# Nanobody substitutions against a LytTR-type domain

A surface that mixes acidic and basic side chains with exposed backbone and small hydrophobic patches poses a difficult chemical problem: a binder must replace the water around polar groups without bringing like charges together. The target here, an HTH LytTR-type domain-containing protein from an unclassified Lysinibacillus, presented such a surface across its strands and loops. All structures and outcomes were computed, with each verdict resting on a modelled interface and none on an experiment.

Target sequence: MQVARMELGKVVVYMVDGDWFEIKETLQELENLLGEQFVRISKSAIVNIDSIKTVKASFNGTMELYLENGYEEVISRTYRKQFKERLGVK

Starting nanobody: QVQLQESGGGLVQAGGSLRLSCKASGITIRFSSMTWYRQAPGKERELVALITTDGIARTVDSVKGRFTISRDNVQNTVYLEMNNLKPEDTAVYYCNALDRATDDDYWGQGTQVTVSS

Folding the sequences together gives this model.
């Protein structure tokens, strides 16, 4: 799993090979089930830290994530502190 | 101020096609997940289609194969191409933008689609 996203009222898990699956769990439930290498980055997404290829900060402090295999995400303002702590960035 | 403006609705015969547009201003949709909803008279608003920030498109089962969502980040616009329209598709169609950088969402005022039998 590289990223999980809330899409059309369902959680969709995106895999390294490009496959995807809908699951019944909420993002909250999935976050509670996953290990420390997964981090909530917004109300609508969880990312696998080990899948992050590039982190880019925009001029207004917006943090963009570029994952392996071309997935892209944005870390919301509320979740930036949690994300930095999980990466060990101080 | 953020505004989303839908256009392209109208009256069409069953089996026909329409293309809806949602033009955003006051935000860039580059950081937004874009969703189309619809609401028929007397019914709750329902999800129709979504496109992620990185361009992954999804539709609900009832419109799968008939509707296509796409985005143009340069024009700051999202589209819904609707083919093989049915009377059951009659509704006001709303555009929603979820700004992934703030977790704020925004709504358009809607565009009417009417499909006659």
């Amino acid at each position: 799993m590289q990223v999980a996203r809330m899409e059309l009222g369902k959680v969709v898990v995106y895999m390294v090979d490009g496959d995807w699956f809908e699951i019944k769990e909420t993002l909250q439930e999935l976050e509670n089930l996953l290990g420390e290498q997964f981090v909530r980055i917004s109300k609508s997404a969880i990312v696998n830290i080990d899948s992050i290829k590039t982190v880019k900060a925009s001029f207004n402090g917006t943090m963009e994530l570029y994952l392996e295999n071309g997935y892209e995400e944005v870390i919301s303002r509320t979740y930036r502190k949690q994300f930095k702590e999980r990466l060990g960035v101080k | 101020q953020v505004q989303l403006q839908e256009s392209g609705g109208g009256l069409v015969q069953a089996g026909g096609s329409l293309r809806l547009s949602c033009k955003a201003s006051g935000i860039t949709i580059r950081f937004s997940s874009m969703t189309w909803y619809r609401q028929a008279p007397g019914k709750e608003r329902e999800l129709v289609a979504l496109i992620t920030t990185d361009g992954i498109a999804r539709t609900v089962d009832s419109v799968k194969g008939r509707f296509t969502i796409s985005r143009d980040n340069v024009q700051n616009t999202v589209y819904l191409e609707m083919n093989n329209l049915k009377p059951e598709d009659t509704a006001v169609y709303y555009c929603n933008a979820l700004d992934r950088a703030t977790d704020d969402d925004y709504w358009g005022q809607g565009t009417q689609v009417t499909v006659s039998s």

Residues were numbered sequentially along each chain, without an antibody numbering scheme. Every substitution was made in the nanobody and compared with the current lead, initially the starting design.

## 1. Positions 54 and 58

Changing aspartate 54 to glutamate and arginine 58 to asparagine, both in CDR2, was predicted to diminish binding severely. Asp54 had formed a salt bridge with target Arg5 and a hydrogen bond to the Glu72 backbone, while Arg58 had paired with target Glu7 and Glu22 and rested against Trp20. The variant could not be placed reliably, and neither substitution could be singled out.

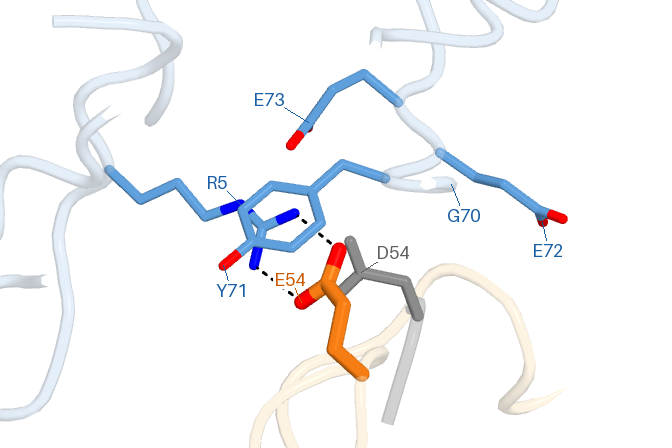
Aspartate 54 to glutamate near target Arg5 and Glu72, with the old side chain gray, the new one orange and target residues blue. Only one of the repeated predictions is pictured each time, with dashes for its possible hydrogen bonds; the description keeps to bonds found in a majority of the models.

## 2. Positions 31 and 50

Phenylalanine 31 to isoleucine in CDR1, with leucine 50 to valine in CDR2, was predicted to boost binding. Of the target residues under the phenylalanine, Thr62, Glu64 and Val74, isoleucine retained only Val74. Valine still met target Glu7 and Leu8. Elsewhere, binder Asp103 settled against target Ser76, and binder Arg30 lost its hydrogen bond to Tyr66. These contacts did not clearly explain the gain, but the pair became part of the current lead.

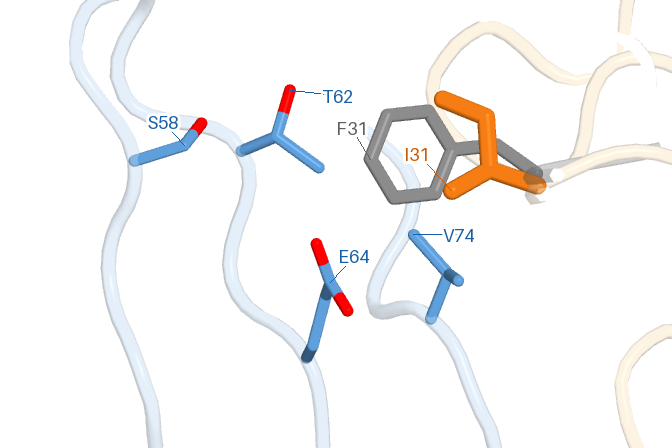
Phenylalanine 31 to isoleucine beside target Thr62, Glu64 and Val74.

## 3. Position 54

Aspartate 54 to arginine was predicted to diminish binding sharply. No dependable complex emerged. The substitution replaced the partner of target Arg5 with a longer side chain of the same charge as Arg5, so repulsion and crowding were plausible causes.

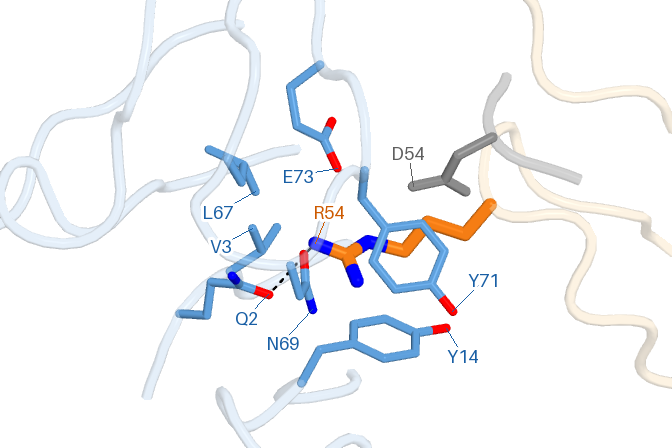
Aspartate 54 to arginine near target Tyr14, Tyr71 and Glu73.

## 4. Position 100

In CDR3, arginine 100 to lysine gave a predicted boost in binding and was carried forward. Like arginine, lysine hydrogen-bonded to target Ser44, paired with Glu73 and lay against Val74. Binder Thr52 also gained contact with target Arg5. The smaller charged group may have fitted more easily, although its unchanged partners left the reason uncertain.

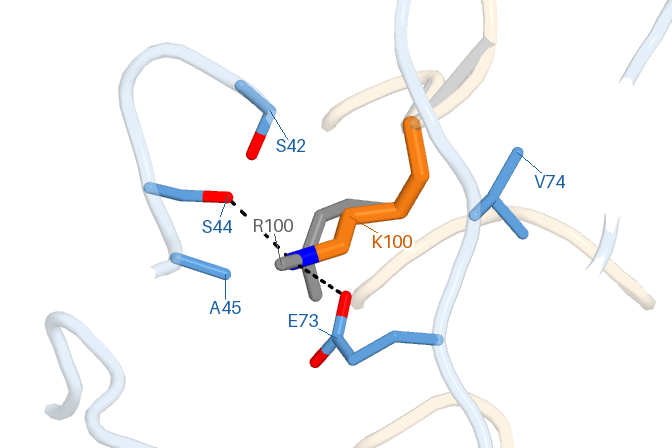
Arginine 100 to lysine among target Ser44, Glu73 and Val74.

## 5. Position 103

Aspartate 103 to serine, also in CDR3, greatly diminished predicted binding. Aspartate had nestled against target Ser42 and Lys43, hydrogen-bonding to the Lys43 backbone and to Ser76. Serine only grazed Lys43 and Ser76, suggesting that a short, neutral hydroxyl could not replace the carboxylate between these loops.

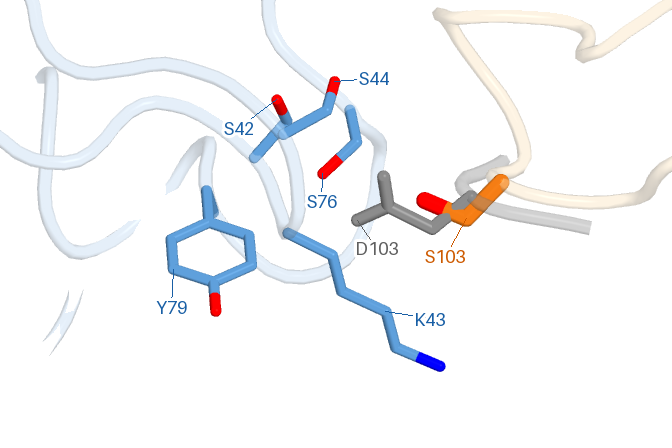
Aspartate 103 to serine near target Ser42, Lys43 and Ser76.

## 6. Positions 58 and 100

Together, arginine 58 to valine and lysine 100 to arginine were predicted to diminish binding heavily. The binding geometry became uncertain. Since earlier designs had accommodated Arg100, the likelier cause was Val58, which had no charge to offer target Glu7 and Glu22.

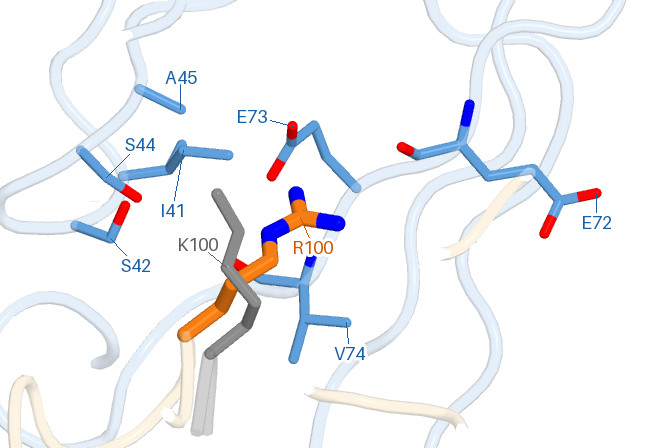
Lysine 100 to arginine near target Ser44 and Glu73, overlaid on the earlier pose.

## 7. Positions 30 and 54

A large drop in binding was predicted for arginine 30 to lysine with aspartate 54 to serine. The variant had no trustworthy placement. In CDR1, lysine could in principle have preserved the salt bridge to target Glu64, whereas serine could not balance target Arg5, making position 54 the stronger suspect.

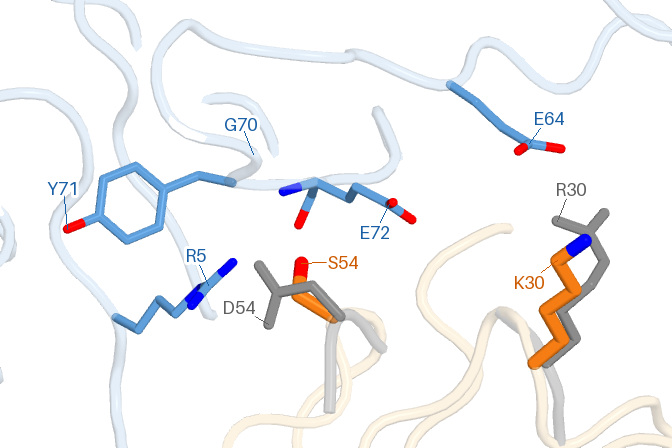
Aspartate 54 to serine and arginine 30 to lysine near target Arg5 and Glu64, overlaid on the earlier pose.

## 8. Positions 58 and 98

Arginine 58 to histidine, combined with leucine 98 to glutamine in CDR3, was predicted to diminish binding markedly. Histidine hydrogen-bonded to target Glu7 and Tyr14 and stayed against Trp20, but the salt bridges to Glu7 and Glu22 disappeared. Glutamine hydrogen-bonded to target Ser44, which leucine had merely brushed. The new bonds apparently did not compensate for the lost charge pairing.

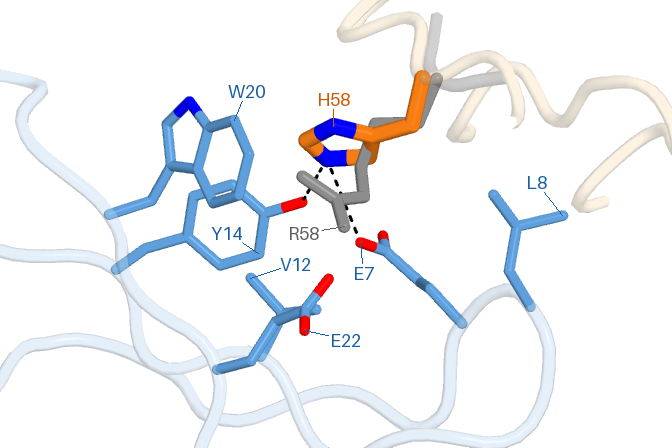
Arginine 58 to histidine among target Glu7, Tyr14, Trp20 and Glu22.

## 9. Positions 54 and 101

With aspartate 54 to glutamine and alanine 101 to glutamate, predicted binding diminished steeply. No reliable arrangement was found. Glutamine removed the charge facing target Arg5, while glutamate added charge and bulk where Ala101 in CDR3 had bonded backbone to backbone with target Arg77. Either could have been disruptive.

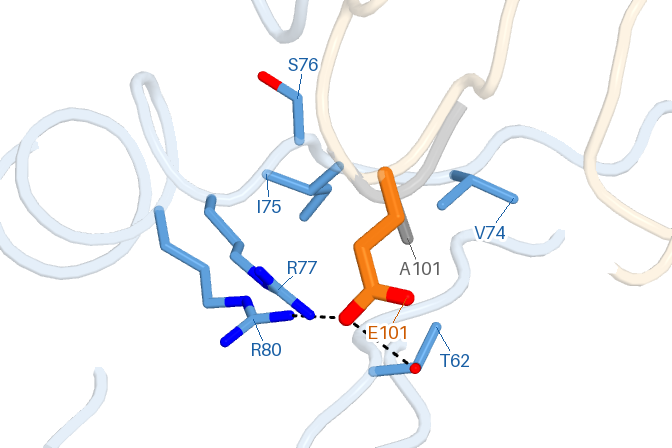
Alanine 101 to glutamate near target Thr62, Val74 and Arg77.

## 10. Positions 30 and 54

Pairing arginine 30 to lysine with aspartate 54 to asparagine was predicted to diminish binding drastically. The complex could not be modelled with confidence. Asparagine kept roughly the shape of aspartate, hinting that the charge opposite target Arg5 mattered, although Lys30 was never tested alone.

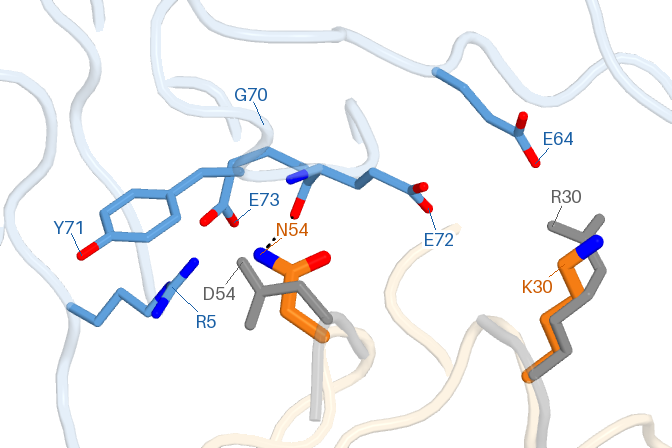
Aspartate 54 to asparagine and arginine 30 to lysine near target Arg5, Glu64 and Glu72.

## 11. Position 58

On its own, arginine 58 to phenylalanine greatly diminished predicted binding. No credible pose remained. An aromatic ring might have suited target Val12 and Trp20, but it could not pair with Glu7 and Glu22, implying that hydrophobic contact was insufficient here.

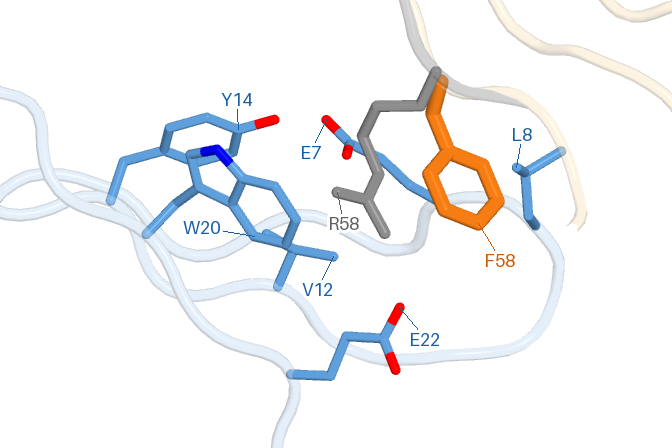
Arginine 58 to phenylalanine near target Glu7, Trp20 and Glu22, overlaid on the earlier pose.

## 12. Positions 31 and 58

Isoleucine 31 to methionine with arginine 58 to asparagine was predicted to diminish binding substantially. Methionine extended beyond target Val74 to Thr62 and Glu64, as phenylalanine once had. Asparagine lost the salt bridges and only skimmed target Glu7, Leu8, Tyr14 and Trp20, which probably accounted for the decline.

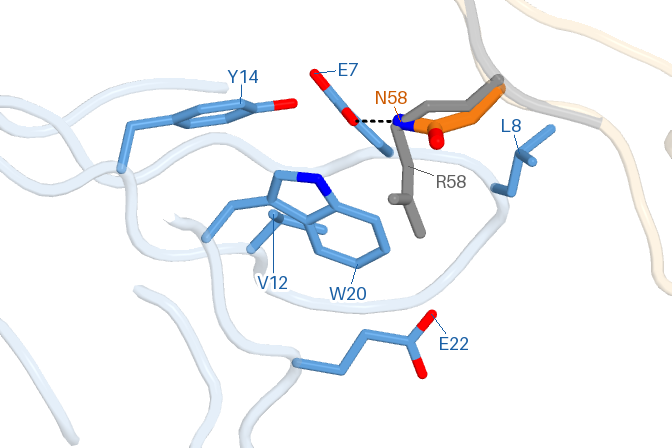
Arginine 58 to asparagine near target Glu7, Tyr14, Trp20 and Glu22.

## 13. Positions 100 and 103

Predicted binding fell far below that of the current lead after lysine 100 to serine and aspartate 103 to asparagine. The nanobody's placement was unresolved. Both substitutions neutralized CDR3 residues, one paired with target Glu73 and the other bonded to Lys43 and Ser76, so their effects could not be separated.

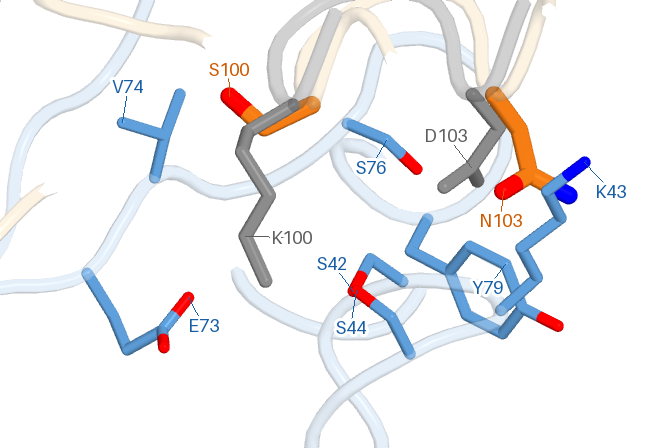
Aspartate 103 to asparagine and lysine 100 to serine near target Lys43, Glu73 and Ser76, overlaid on the earlier pose.

## 14. Positions 100 and 104

Lysine 100 to glycine and aspartate 104 to tryptophan were jointly predicted to diminish binding severely. No convincing complex formed. Glycine removed the side chain serving target Ser44, Glu73 and Val74. Asp104 had made no persistent target contact, though tryptophan might have disturbed CDR3.

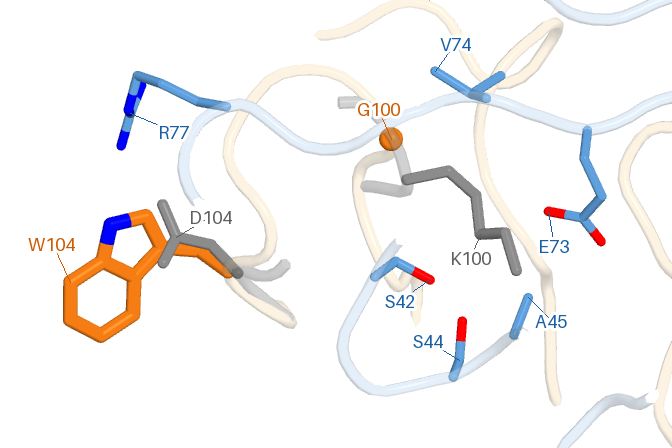
Lysine 100 to glycine and aspartate 104 to tryptophan near target Ser44, Glu73 and Arg77, overlaid on the earlier pose.

## 15. Positions 56 and 103

Isoleucine 56 to arginine with aspartate 103 to lysine strongly diminished predicted binding. The pose was again indeterminate. Arginine put a charge where Ile56 in CDR2 had rested on target Tyr14 and Tyr71, and lysine reversed the charge beside target Lys43. Both were plausible mismatches.

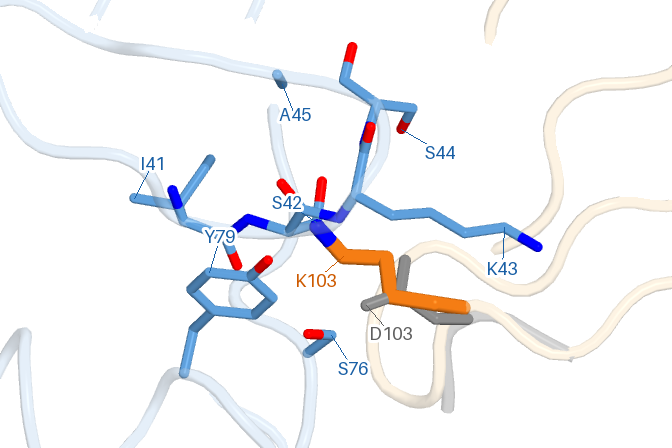
Aspartate 103 to lysine near target Lys43 and Ser76, overlaid on the earlier pose.

## 16. Positions 50 and 52

Valine 50 to isoleucine and threonine 52 to aspartate, both in CDR2, left predicted binding essentially unchanged, and the current lead was retained. Contact at position 50 shifted from target Leu8 to Glu7. Asp52 added a salt bridge to target Arg5 but sat near the like charges of Glu7 and Glu73. Binder Thr53 and Lys100 also lost their hydrogen bonds to the Glu72 backbone and Ser44, respectively. Gains and losses may have cancelled.

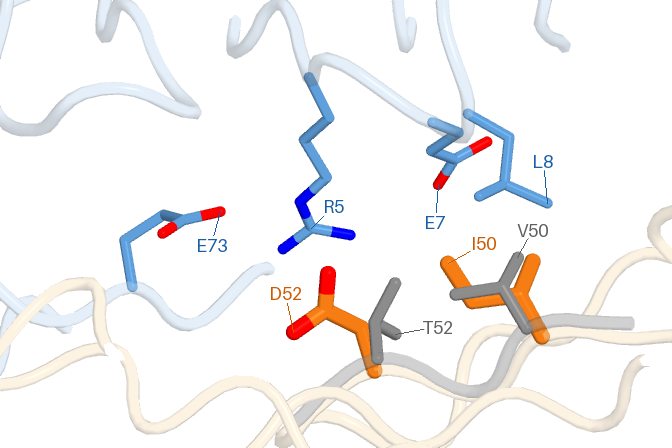
Threonine 52 to aspartate and valine 50 to isoleucine near target Arg5, Glu7, Leu8 and Glu73.

## 17. Positions 54 and 103

Aspartate 54 to threonine with aspartate 103 to asparagine was predicted to diminish binding considerably. No reliable pose was obtained. Both side chains remained polar, suggesting that polarity alone could not replace the carboxylate near target Arg5, the one near Lys43, or both.

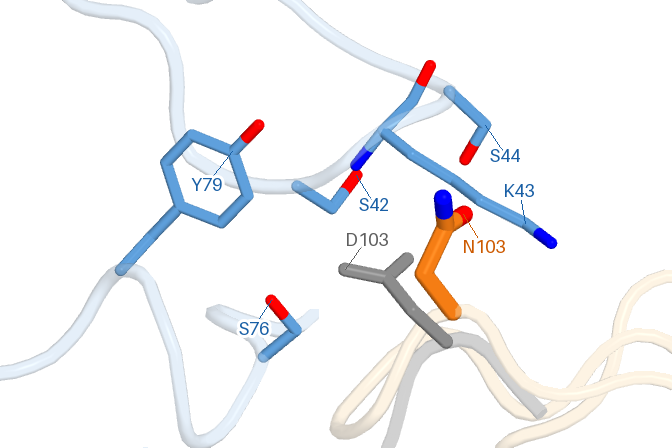
Aspartate 103 to asparagine near target Lys43 and Ser76, overlaid on the earlier pose.

## 18. Positions 52 and 101

Threonine 52 to alanine together with alanine 101 to proline was predicted to boost binding, and both entered the current lead. Alanine only lightly touched target Arg5 and Glu7, where threonine had leaned on Arg5. Proline kept the backbone hydrogen bond with target Arg77 and added contact with Thr62 and Val74, while binder Ile31 reached target Glu64. The ring may have filled space and stiffened CDR3, but this step did not isolate its contribution.

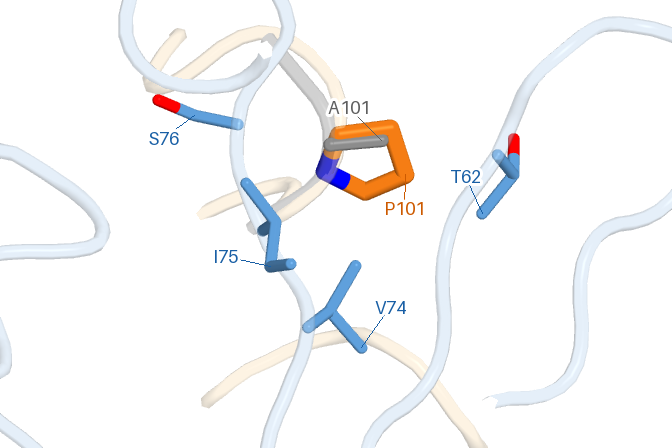
Alanine 101 to proline beside target Thr62 and Val74.

## 19. Position 58

Arginine 58 to tyrosine was predicted to diminish binding sharply. The variant could not be positioned with confidence. As with phenylalanine, a ring, even one bearing a hydroxyl, seemed unable to replace the cation between target Glu7 and Glu22.

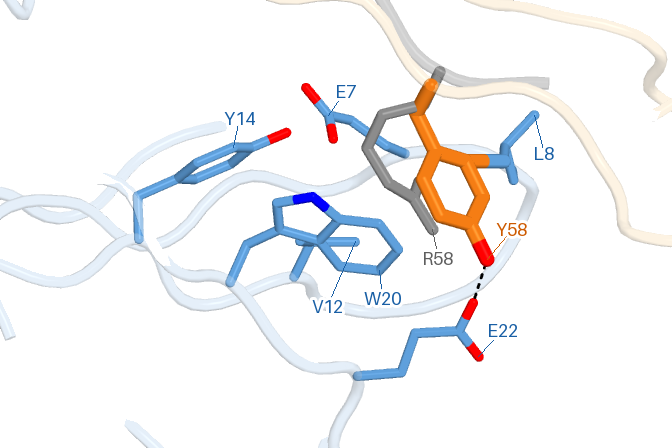
Arginine 58 to tyrosine near target Glu7, Trp20 and Glu22.

## The resulting design and the preferences of the site

The best design came from step 18 and differed from the start by Ile31, Val50, Ala52, Lys100 and Pro101. Its interface was modelled confidently, and it was predicted to bind far better than the starting nanobody.

Final nanobody: QVQLQESGGGLVQAGGSLRLSCKASGITIRISSMTWYRQAPGKERELVAVIATDGIARTVDSVKGRFTISRDNVQNTVYLEMNNLKPEDTAVYYCNALDKPTDDDYWGQGTQVTVSS

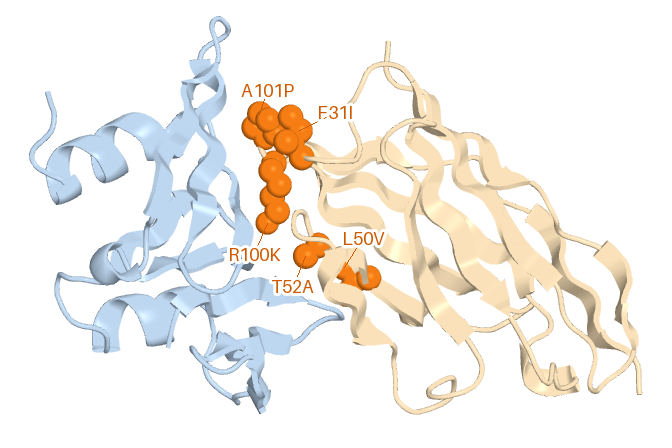
The final complex, with the target pale blue, the binder pale orange and side chains differing from the start as orange spheres.

The predictions favored accurately placed charges: binder Arg58 between target Glu7 and Glu22, Asp54 against Arg5 and the Glu72 backbone, and Asp103 at Lys43 and Ser76. Every variant replacing one of these fared much worse. Position 100 suited a cation facing target Glu73, with lysine preferred to arginine. Binder Arg30 remained paired with target Glu64, although its importance was not isolated.

Around these charges, the predictions favored compact nonpolar side chains: binder Ile31 and Pro101 at target Val74, Val50 beside framework Leu47 at target Leu8, Ile56 on the tyrosines, and a small Ala52. The evidence for these came from paired substitutions or retained contacts and was less direct. The changes to avoid were neutralizing or reversing the key charges and exchanging Arg58 for an aromatic ring, while an extra carboxylate near target Glu7 and Glu73 brought no evident benefit.